The target is 40S ribosomal protein S12 from Spiruromorpha.

Target sequence: MEAGGDETQVQVPPAETTAAAADEKLDVKTALRRALKSAIVMDGVAKGLHEAAKALDKRQAYFCVLAENCDEPMYAKLVEALCSEHQIPLIRIKDKKQLGEWIGLCKYDKEGKARKVVGCSCVVVRDYGQDDAARAFLQEYFDSQKKS

Starting binder sequence: SDDEEFIRRIIRILARILIEEGKSPEEIVEEIMSFLRLIFAEDGYEELLEGIDKEDIWEIVEEVFEEDENNN

Here is the predicted structure of the unmutated complex.
């Protein structure tokens, strides 16, 4: 029996998306892209220093993504310190424009290729979406990083 | 306010980072000021920044130096 009013998402079969993703080889980068896409659907992404730092400070974060090519070294150091202080997992990626594309700060041409991408140096996931395979992969990845 | 307390916590964290890098108090205050102004231009904290001046940052930096000295 479905409980009306308890769900805010559109009736889309998340398992279908998850099942299709489960047939593909996951790596950290692919799992991250999918997790960010899923989180955006839930309005579960804080982007930019203000929103991201505030989410980290309040411990309302499952993980944080930081671009290595951030133009402000102190911004990167702050994010690292907040993640360390609150024991929030941190993933580093090389390119802030790729991060911007993954969170939709771009336009798409007729061929579906991203254009006019605005870079984003930091993203925090406050709420995972419905991509269980990506979530599970990232959680195992974070656990392995702690042992190292 | 919540936003002011958040910014003060950020200032404290930045001060700890810059103290560990061996920066002088004067350098720390200037770098923090520059960083906050950079962030606020993008995030709409302009009114809050007008309420936090160099003396406020100096006080926080001094507190962090004292805390760091006591912990080490």
């Amino acid at each position: 029996m479905e409980a009306g009013g308890d769900e805010t998402q559109v009736q889309v079969p998340p398992a279908e998306t998850t099942a299709a993703a489960a047939d593909e080889k996951l790596d950290v980068k692919t799992a991250l892209r999918r997790a960010l896409k899923s989180a955006i659907v839930m309005d579960g992404v804080a982007k930019g220093l203000h929103e991201a730092a505030k989410a980290l400070d309040k411990r309302q974060a499952y993980f944080c993504v930081l671009a290595e090519n951030c133009d402000e070294p102190m911004y990167a150091k702050l994010v690292e310190a907040l993640c360390s202080e609150h024991q929030i997992p941190l993933i580093r990626i090389k390119d802030k424009k790729q991060l911007g594309e993954w969170i939709g700060l771009c336009k798409y041409d007729k061929e579906g290729k991203a254009r006019k991408v605005v870079g984003c140096s930091c993203v925090v996931v406050r709420d995972y979406g419905q991509d269980d395979a990506a979530r599970a992969f990232l959680q195992e990845y974070f656990d392995s990083q702690k042992k190292s | 306010s919540d936003d002011e307390e958040f910014i003060r916590r950020i200032i404290r964290i930045l001060a700890r980072i810059l103290i560990e890098e061996g920066k002088s108090p004067e350098e720390i205050v200037e770098e923090i000021m520059s960083f906050l102004r950079l962030i606020f231009a993008e995030d709409g904290y302009e009114e809050l920044l007008e309420g936090i001046d160099k003396e406020d940052i100096w006080e926080i930096v001094e507190e962090v130096f004292e805390e760091d000295e006591n912990n080490n």

All structures and effects described here come from computation, not from experiment.

If phenylalanine is introduced in place of the binder's Ile10, with aspartate in place of Glu21 and serine in place of Glu31, the predicted verdict for binding is severe impairment. In the starting design, Ile10 rests on the target's Leu78, Glu21 forms a salt bridge with its Lys77, and Glu31 grazes its Met74. The mutant cannot be placed reliably, so no swap can be singled out, and the start remains the running best.

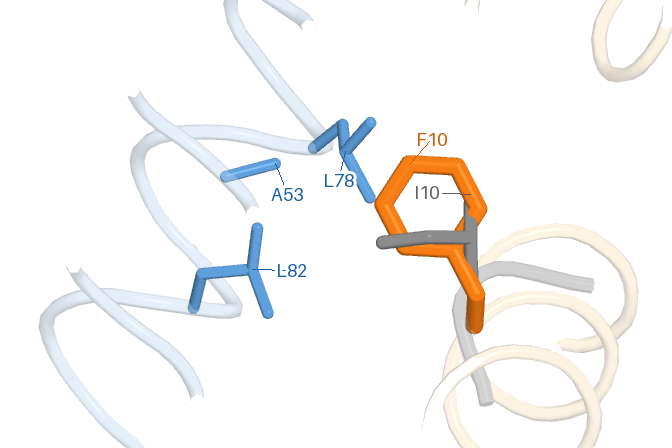
Phenylalanine in place of Ile10 near Ala53, Leu78 and Leu82, with the old side chain gray, the new one orange and target residues blue. Only one of the repeated predictions is pictured each time, with dashes for its possible hydrogen bonds; the discussion ignores those that don't recur across predictions.

Assuming the binder acquires leucine in place of Ile10 and histidine in place of Tyr45, the complex is predicted to be more stable. Leu10 still meets the target's Leu78, while His45 lies against its His50 without tyrosine's hydrogen bond. The binder's Glu42 gains a hydrogen bond to the target's Tyr75. Leucine generally suits a helix better than isoleucine, which may help, but the swaps cannot be separated. Both are carried forward.

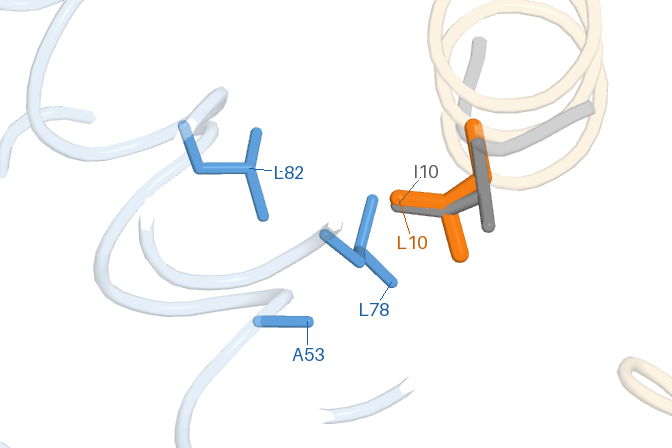
Leucine in place of Ile10, near the target's Ala53, Leu78 and Leu82.

Serine in place of Asp3, valine in place of Leu10 and leucine in place of Phe35 together weaken predicted affinity greatly. Ser3 loses the salt bridge to the target's Lys54, though Val10 still reaches its Leu78. Phe35 spans the target's Leu49, Met74, Tyr75 and Leu78, whereas leucine keeps only Met74 and Tyr75. The smaller side chains probably leave this hydrophobic patch underfilled, and the running best stands.

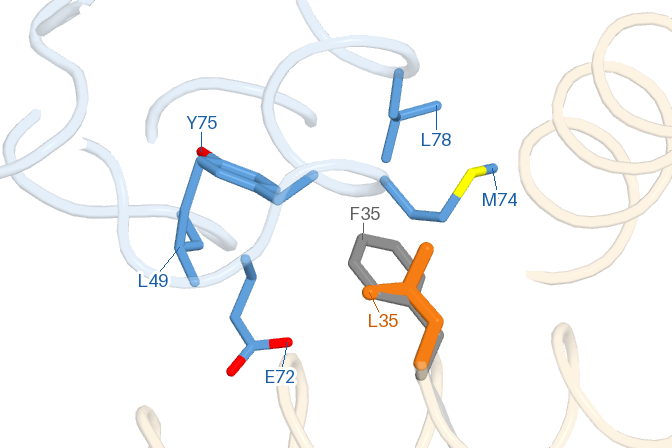
Leucine in place of Phe35, with the target's Leu49, Glu72, Met74, Tyr75 and Leu78.

If leucine is introduced in place of Phe35, with tyrosine in place of Phe40 and isoleucine in place of Leu48, the predicted verdict is marked impairment. Tyr40 adds a hydrogen bond to the target's His50, and Ile48 loses a faint contact with it. Leu35 again misses the target's Leu49 and Leu78, making it the likeliest cause, though it is never tested alone. The swaps are dropped.

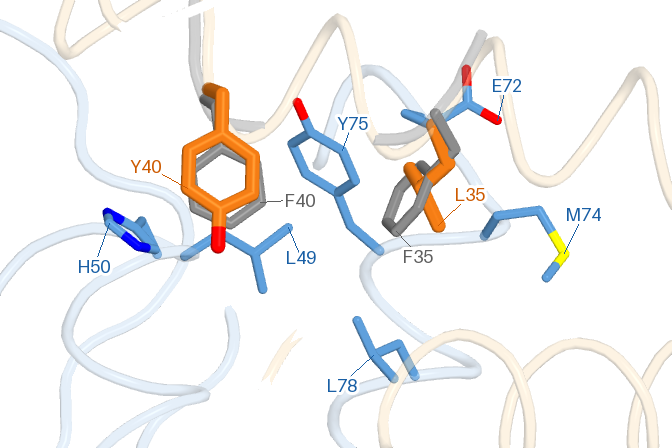
Leucine in place of Phe35 and tyrosine in place of Phe40, with the target's Leu49, His50, Met74 and Tyr75.

Assuming the binder acquires tryptophan in place of Glu42, the modelled complex is less stable. The ring lies against the target's Leu49 and Glu72, but glutamate's hydrogen bond to its Tyr75 disappears, and the binder's Phe35 loses touch with Leu49. New contacts from the binder's Ile39 and Asp43 apparently fail to compensate, so Glu42 stays.

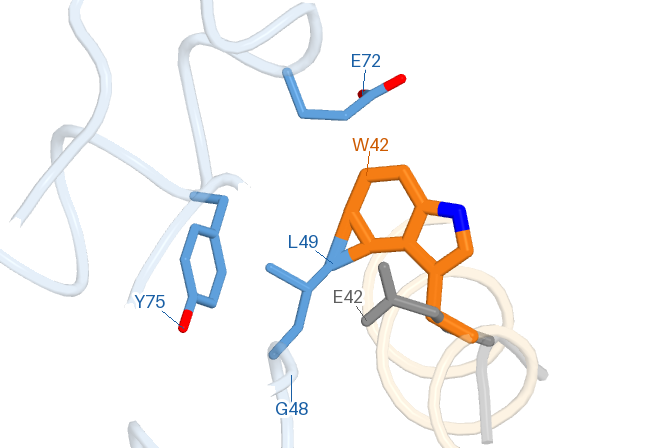
Tryptophan in place of Glu42, near the target's Gly48, Leu49, Glu72 and Tyr75.

Serine in place of Leu38 lowers predicted affinity. Leucine leans on the target's Glu72, whereas the short, polar serine finds no lasting contact, and the bond from the binder's Glu42 to the target's Tyr75 also goes. Leucine seems to support this edge of the interface and is retained.

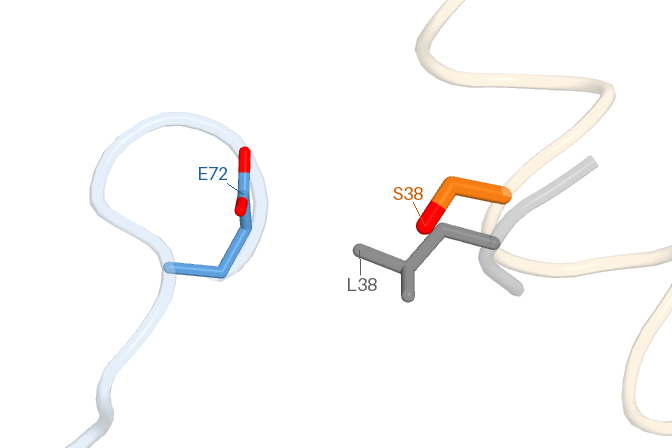
Serine in place of Leu38, beside the target's Glu72.

If alanine is introduced in place of Phe6, with threonine in place of Ile13 and glutamate in place of Asp43, the predicted verdict is improvement. Ala6 keeps the target's Ala53 and Lys54 but releases its Asp57. Thr13 retains the target's Leu78 and Leu82, adds its Ala81 and hydrogen-bonds to its Glu85. The longer Glu43 trades contact with the target's His50 for packing against Gly48 and Leu49, hydrogen-bonding to the Leu49 backbone and taking over Tyr75 from the binder's Glu42. The binder's Asp2 also pairs with the target's Lys58. Better-matched polar groups may explain the gain, and all three swaps enter the running best.

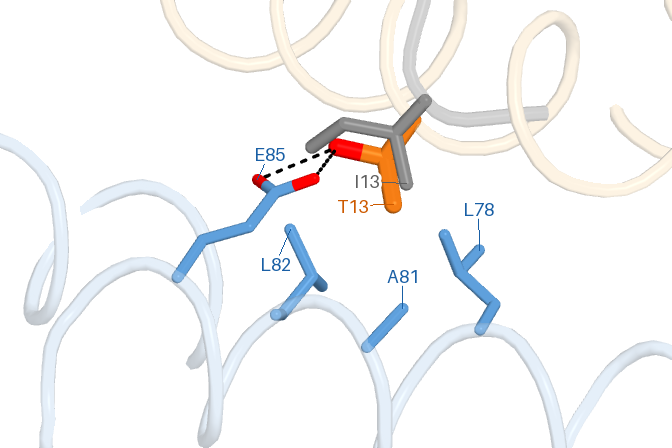
Threonine in place of Ile13, with the target's Leu78, Ala81, Leu82 and Glu85.

Assuming the binder acquires methionine in place of Glu5, the complex is expected to be about as stable as before. Either side chain only brushes the target's Asp57, and a new contact between the binder's Ile7 and the target's His50 makes no evident difference. Glu5 stays.

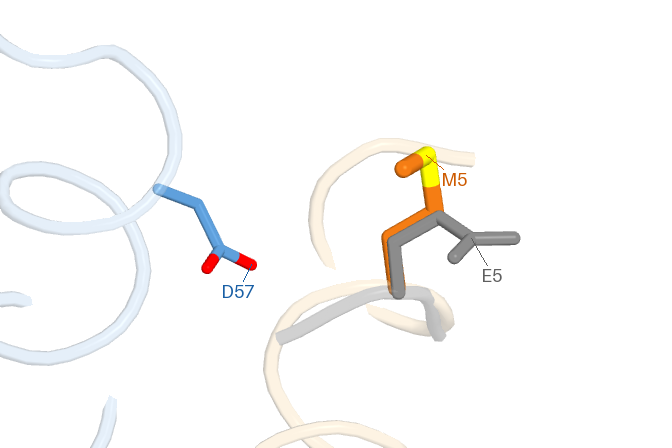
Methionine in place of Glu5, near the target's Asp57.

Tryptophan in place of both Thr13 and Glu21 sharply weakens predicted affinity. Trp13 keeps threonine's partners, including the hydrogen bond to the target's Glu85, but the binder's Arg16 loses its salt bridge to that residue. Trp21 covers the target's Pro73, Met74 and Lys77 but cannot pair with the lysine's charge. Bulk seems a poor substitute for charge pairing here, and neither swap is kept.

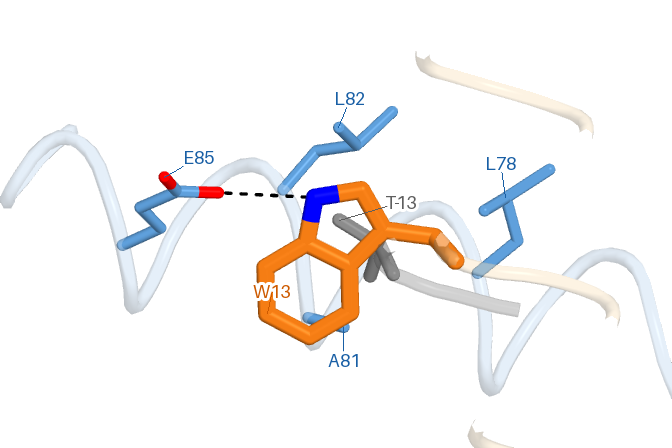
Tryptophan in place of Thr13, with the target's Leu78, Ala81, Leu82 and Glu85.

If methionine is introduced in place of Asp3 and threonine in place of Arg16, the predicted verdict is little change. Met3 lies against the target's His50 and Lys54 without aspartate's salt bridge, and Thr16 gives up the bridge to its Glu85. Both bridges thus look dispensable, which shifts suspicion in the previous mutant toward the lost Lys77 pairing or the bulky rings. The running best is unchanged.

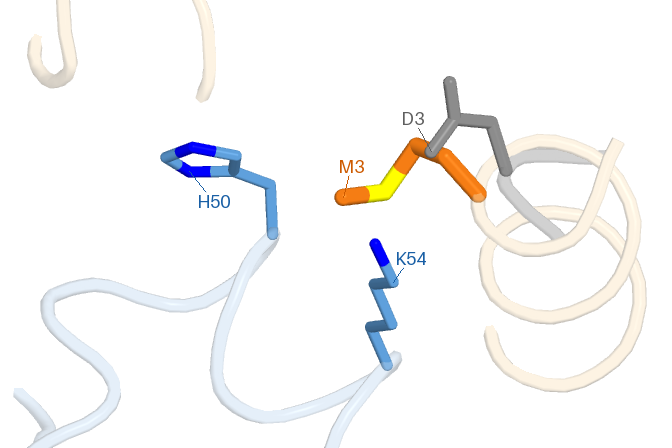
Methionine in place of Asp3, beside the target's His50 and Lys54.

Assuming the binder acquires tyrosine in place of Asp2 and arginine in place of Leu14, the complex is predicted to be far less stable. Asp2 pairs with the target's Lys58, and Leu14 sits on its Met74 and Leu78. No trustworthy arrangement emerges for the mutant, which is discarded. Burying a positive charge on a hydrophobic patch near the target's Lys77 is a plausible cause.

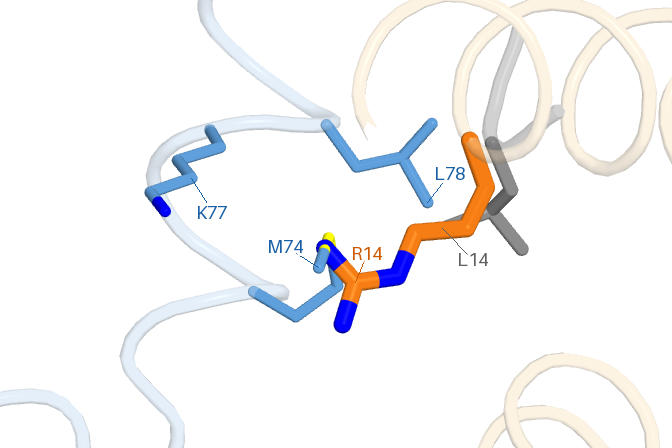
Arginine in place of Leu14, overlaid on the earlier design's pose, with the target's Met74, Lys77 and Leu78.

Tryptophan in place of Asp3, tyrosine in place of Ile39 and isoleucine in place of Glu43 greatly reduce predicted affinity. The mutant's position on the target is uncertain, so its contacts cannot be read. Tyrosine may crowd the space where Ile39 meets the target's Leu49 and Tyr75, and isoleucine cannot make glutamate's side-chain hydrogen bonds. None of the swaps is kept.

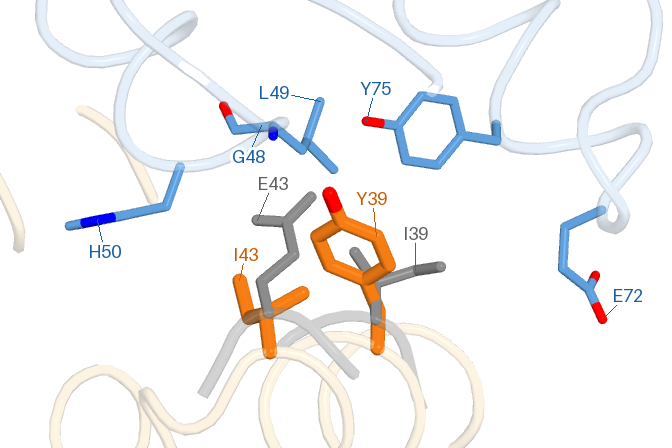
Isoleucine in place of Glu43 and tyrosine in place of Ile39, overlaid on the earlier design's pose, with the target's Gly48, Leu49, His50 and Tyr75.

If alanine is introduced in place of Asp3, with aspartate in place of Glu21 and leucine in place of Glu43, the predicted verdict is severe impairment. The binder settles in a different orientation. Ala3 and Asp21 have no lasting partners, and Leu43 moves from the target's Leu49 and Tyr75 to its Ala53 and Lys54. The lost polar contacts may have helped fix the orientation, and the running best stands.

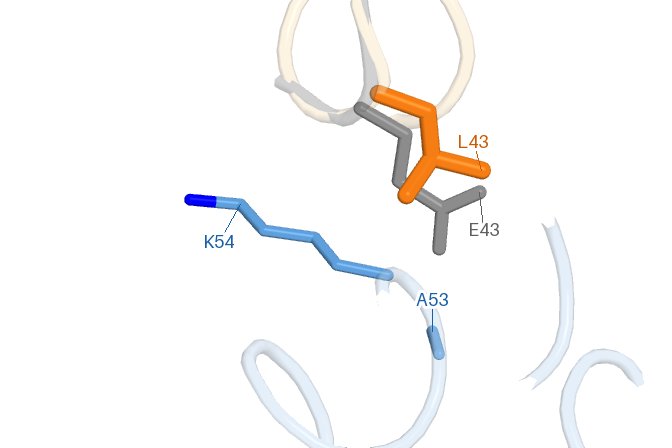
Leucine in place of Glu43, with the old binder overlaid on the new pose, near the target's Ala53 and Lys54.

Assuming the binder acquires tyrosine in place of Phe40, the modelled complex is more stable. The ring still lies against the target's His50, and the added hydroxyl hydrogen-bonds to it. The binder's Asp3 and Ile7 also gain interactions with that histidine. Tested alone, this swap is favorable, suggesting that its earlier companions caused the loss seen then. Tyr40 joins the running best.

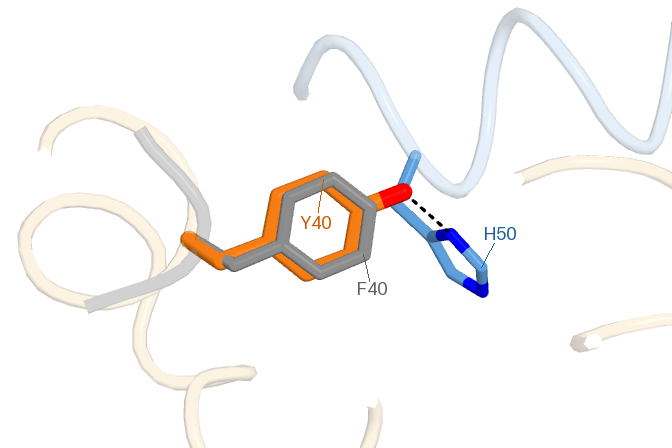
Tyrosine in place of Phe40, beside the target's His50.

Arginine in place of Thr13 and phenylalanine in place of Glu21 weaken predicted affinity considerably. Arg13 forms a salt bridge with the target's Glu85 and touches its Ala81, but leaves its Leu78 and Leu82. Phe21 exchanges the bridge to the target's Lys77 for contact with its Pro73 and Met74. The new bridge apparently cannot repay these losses, so both swaps are dropped.

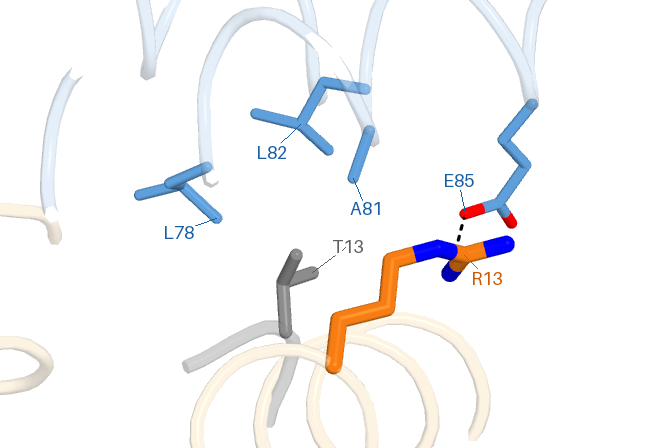
Arginine in place of Thr13, with the target's Leu78, Ala81, Leu82 and Glu85.

If asparagine is introduced in place of Glu30 and histidine in place of Phe35, the predicted verdict is impairment. Position 30 has no steady partner either way. His35 hydrogen-bonds to the target's Glu72 and keeps its Met74, but loses its Leu49, Tyr75 and Leu78. Like leucine, histidine probably covers too little of this patch, and the running best is retained.

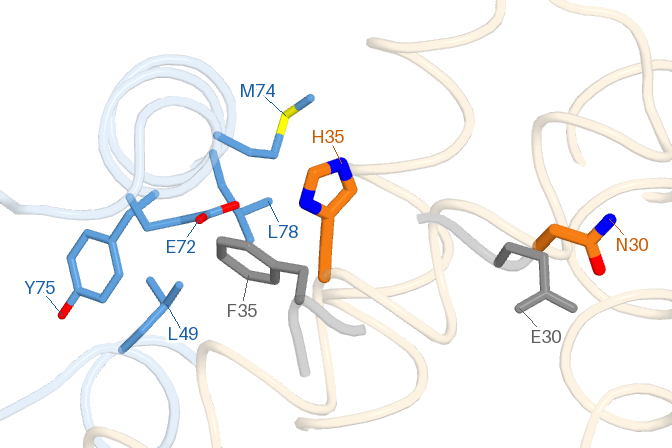
Histidine in place of Phe35 and asparagine in place of Glu30, with the target's Leu49, Glu72, Met74, Tyr75 and Leu78.

Assuming the binder acquires tryptophan in place of Leu10 and tyrosine in place of Glu43, the complex is expected to be less stable. Trp10 leaves the target's Leu49 and spreads toward its His50, Lys54 and Asp57, hydrogen-bonding to the last. Tyr43 bonds to the target's Glu51, abandoning the backbone of its Leu49 and His50 and the side chain of its Tyr75. The binder's Asp2 and Ala6 lose contacts too, perhaps displaced by the added bulk. Neither swap is kept.

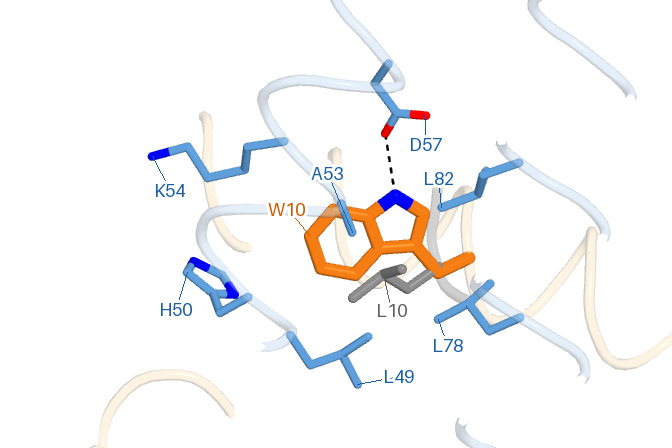
Tryptophan in place of Leu10, among the target's Leu49, Ala53, Asp57, Leu78 and Leu82.

Isoleucine in place of the binder's Gly51 leaves predicted affinity essentially as it is. This loop position makes no lasting contact with the target before or after the swap, and glycine stays.

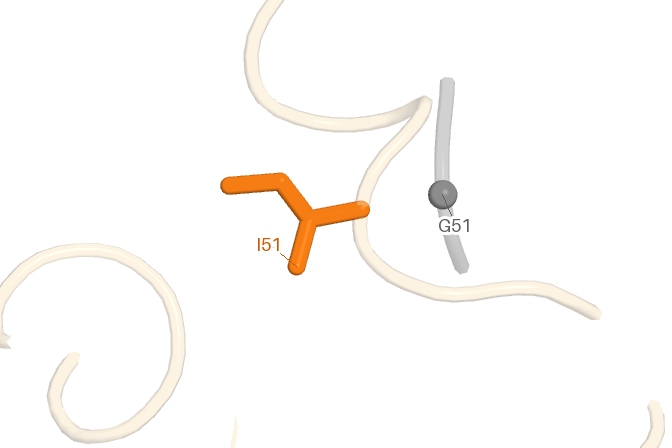
Isoleucine in place of Gly51, with no target residue close enough to be drawn.

If proline is introduced in place of Asp2, with lysine in place of Arg9 and asparagine in place of Ser34, the predicted verdict is little change. Pro2 loses the salt bridge to the target's Lys58. Lys9 preserves the bridge to its Asp57 and adds contacts with its Leu82 and His86, while position 34 has no steady partner. Gains and losses may be small or may cancel, and the running best stands.

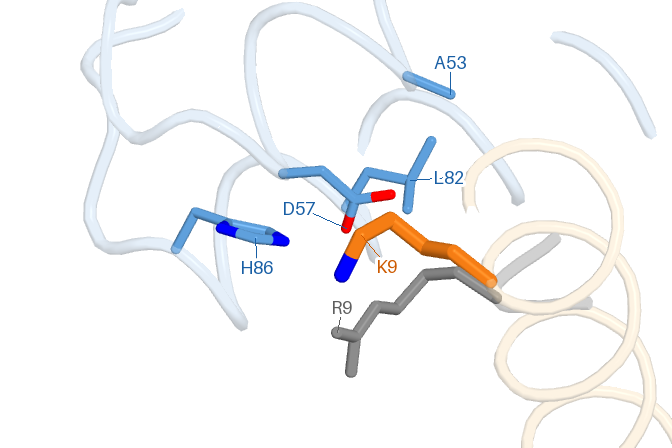
Lysine in place of Arg9, with the target's Ala53, Asp57, Leu82 and His86.

The best design overall is the mutant that gains Tyr40 while carrying Ala6, Leu10, Thr13, Glu43 and His45. Its interface is modelled with confidence, and it is predicted to bind far better than the start.

Final sequence: SDDEEAIRRLIRTLARILIEEGKSPEEIVEEIMSFLRLIYAEEGHEELLEGIDKEDIWEIVEEVFEEDENNN

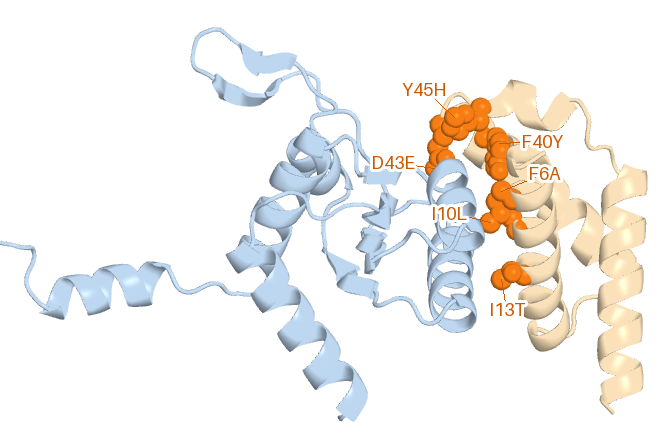
The whole final complex, with the target pale blue, the binder pale orange and the side chains that differ from the start as orange spheres.

The predictions favor a binder that covers the target's Leu49, Met74, Tyr75, Leu78 and Leu82 with well-fitted hydrophobic side chains: phenylalanine at 35, leucine at 10 and 14, and isoleucine at 39, with Leu38 against the target's Glu72 at the edge. Around this core they favor polar groups of suitable reach. These are tyrosine at 40 for the target's His50, glutamate at 43 for its Tyr75 and the backbone of Leu49 and His50, threonine at 13 between its leucines and Glu85, and glutamate at 21 for its Lys77. The binder's positions 2, 3, 5, 9, 16, 34 and 51 appear to tolerate at least some change.

The predictions disfavor shrinking the binder's Phe35 or Leu38, putting a charge at 14, adding large rings at 10, 13, 39 or 42, and replacing Glu21 or Glu43. Apart from the results at 38, 40 and 42, these preferences rest on combined swaps or modelled contacts, so the share of each position remains an inference.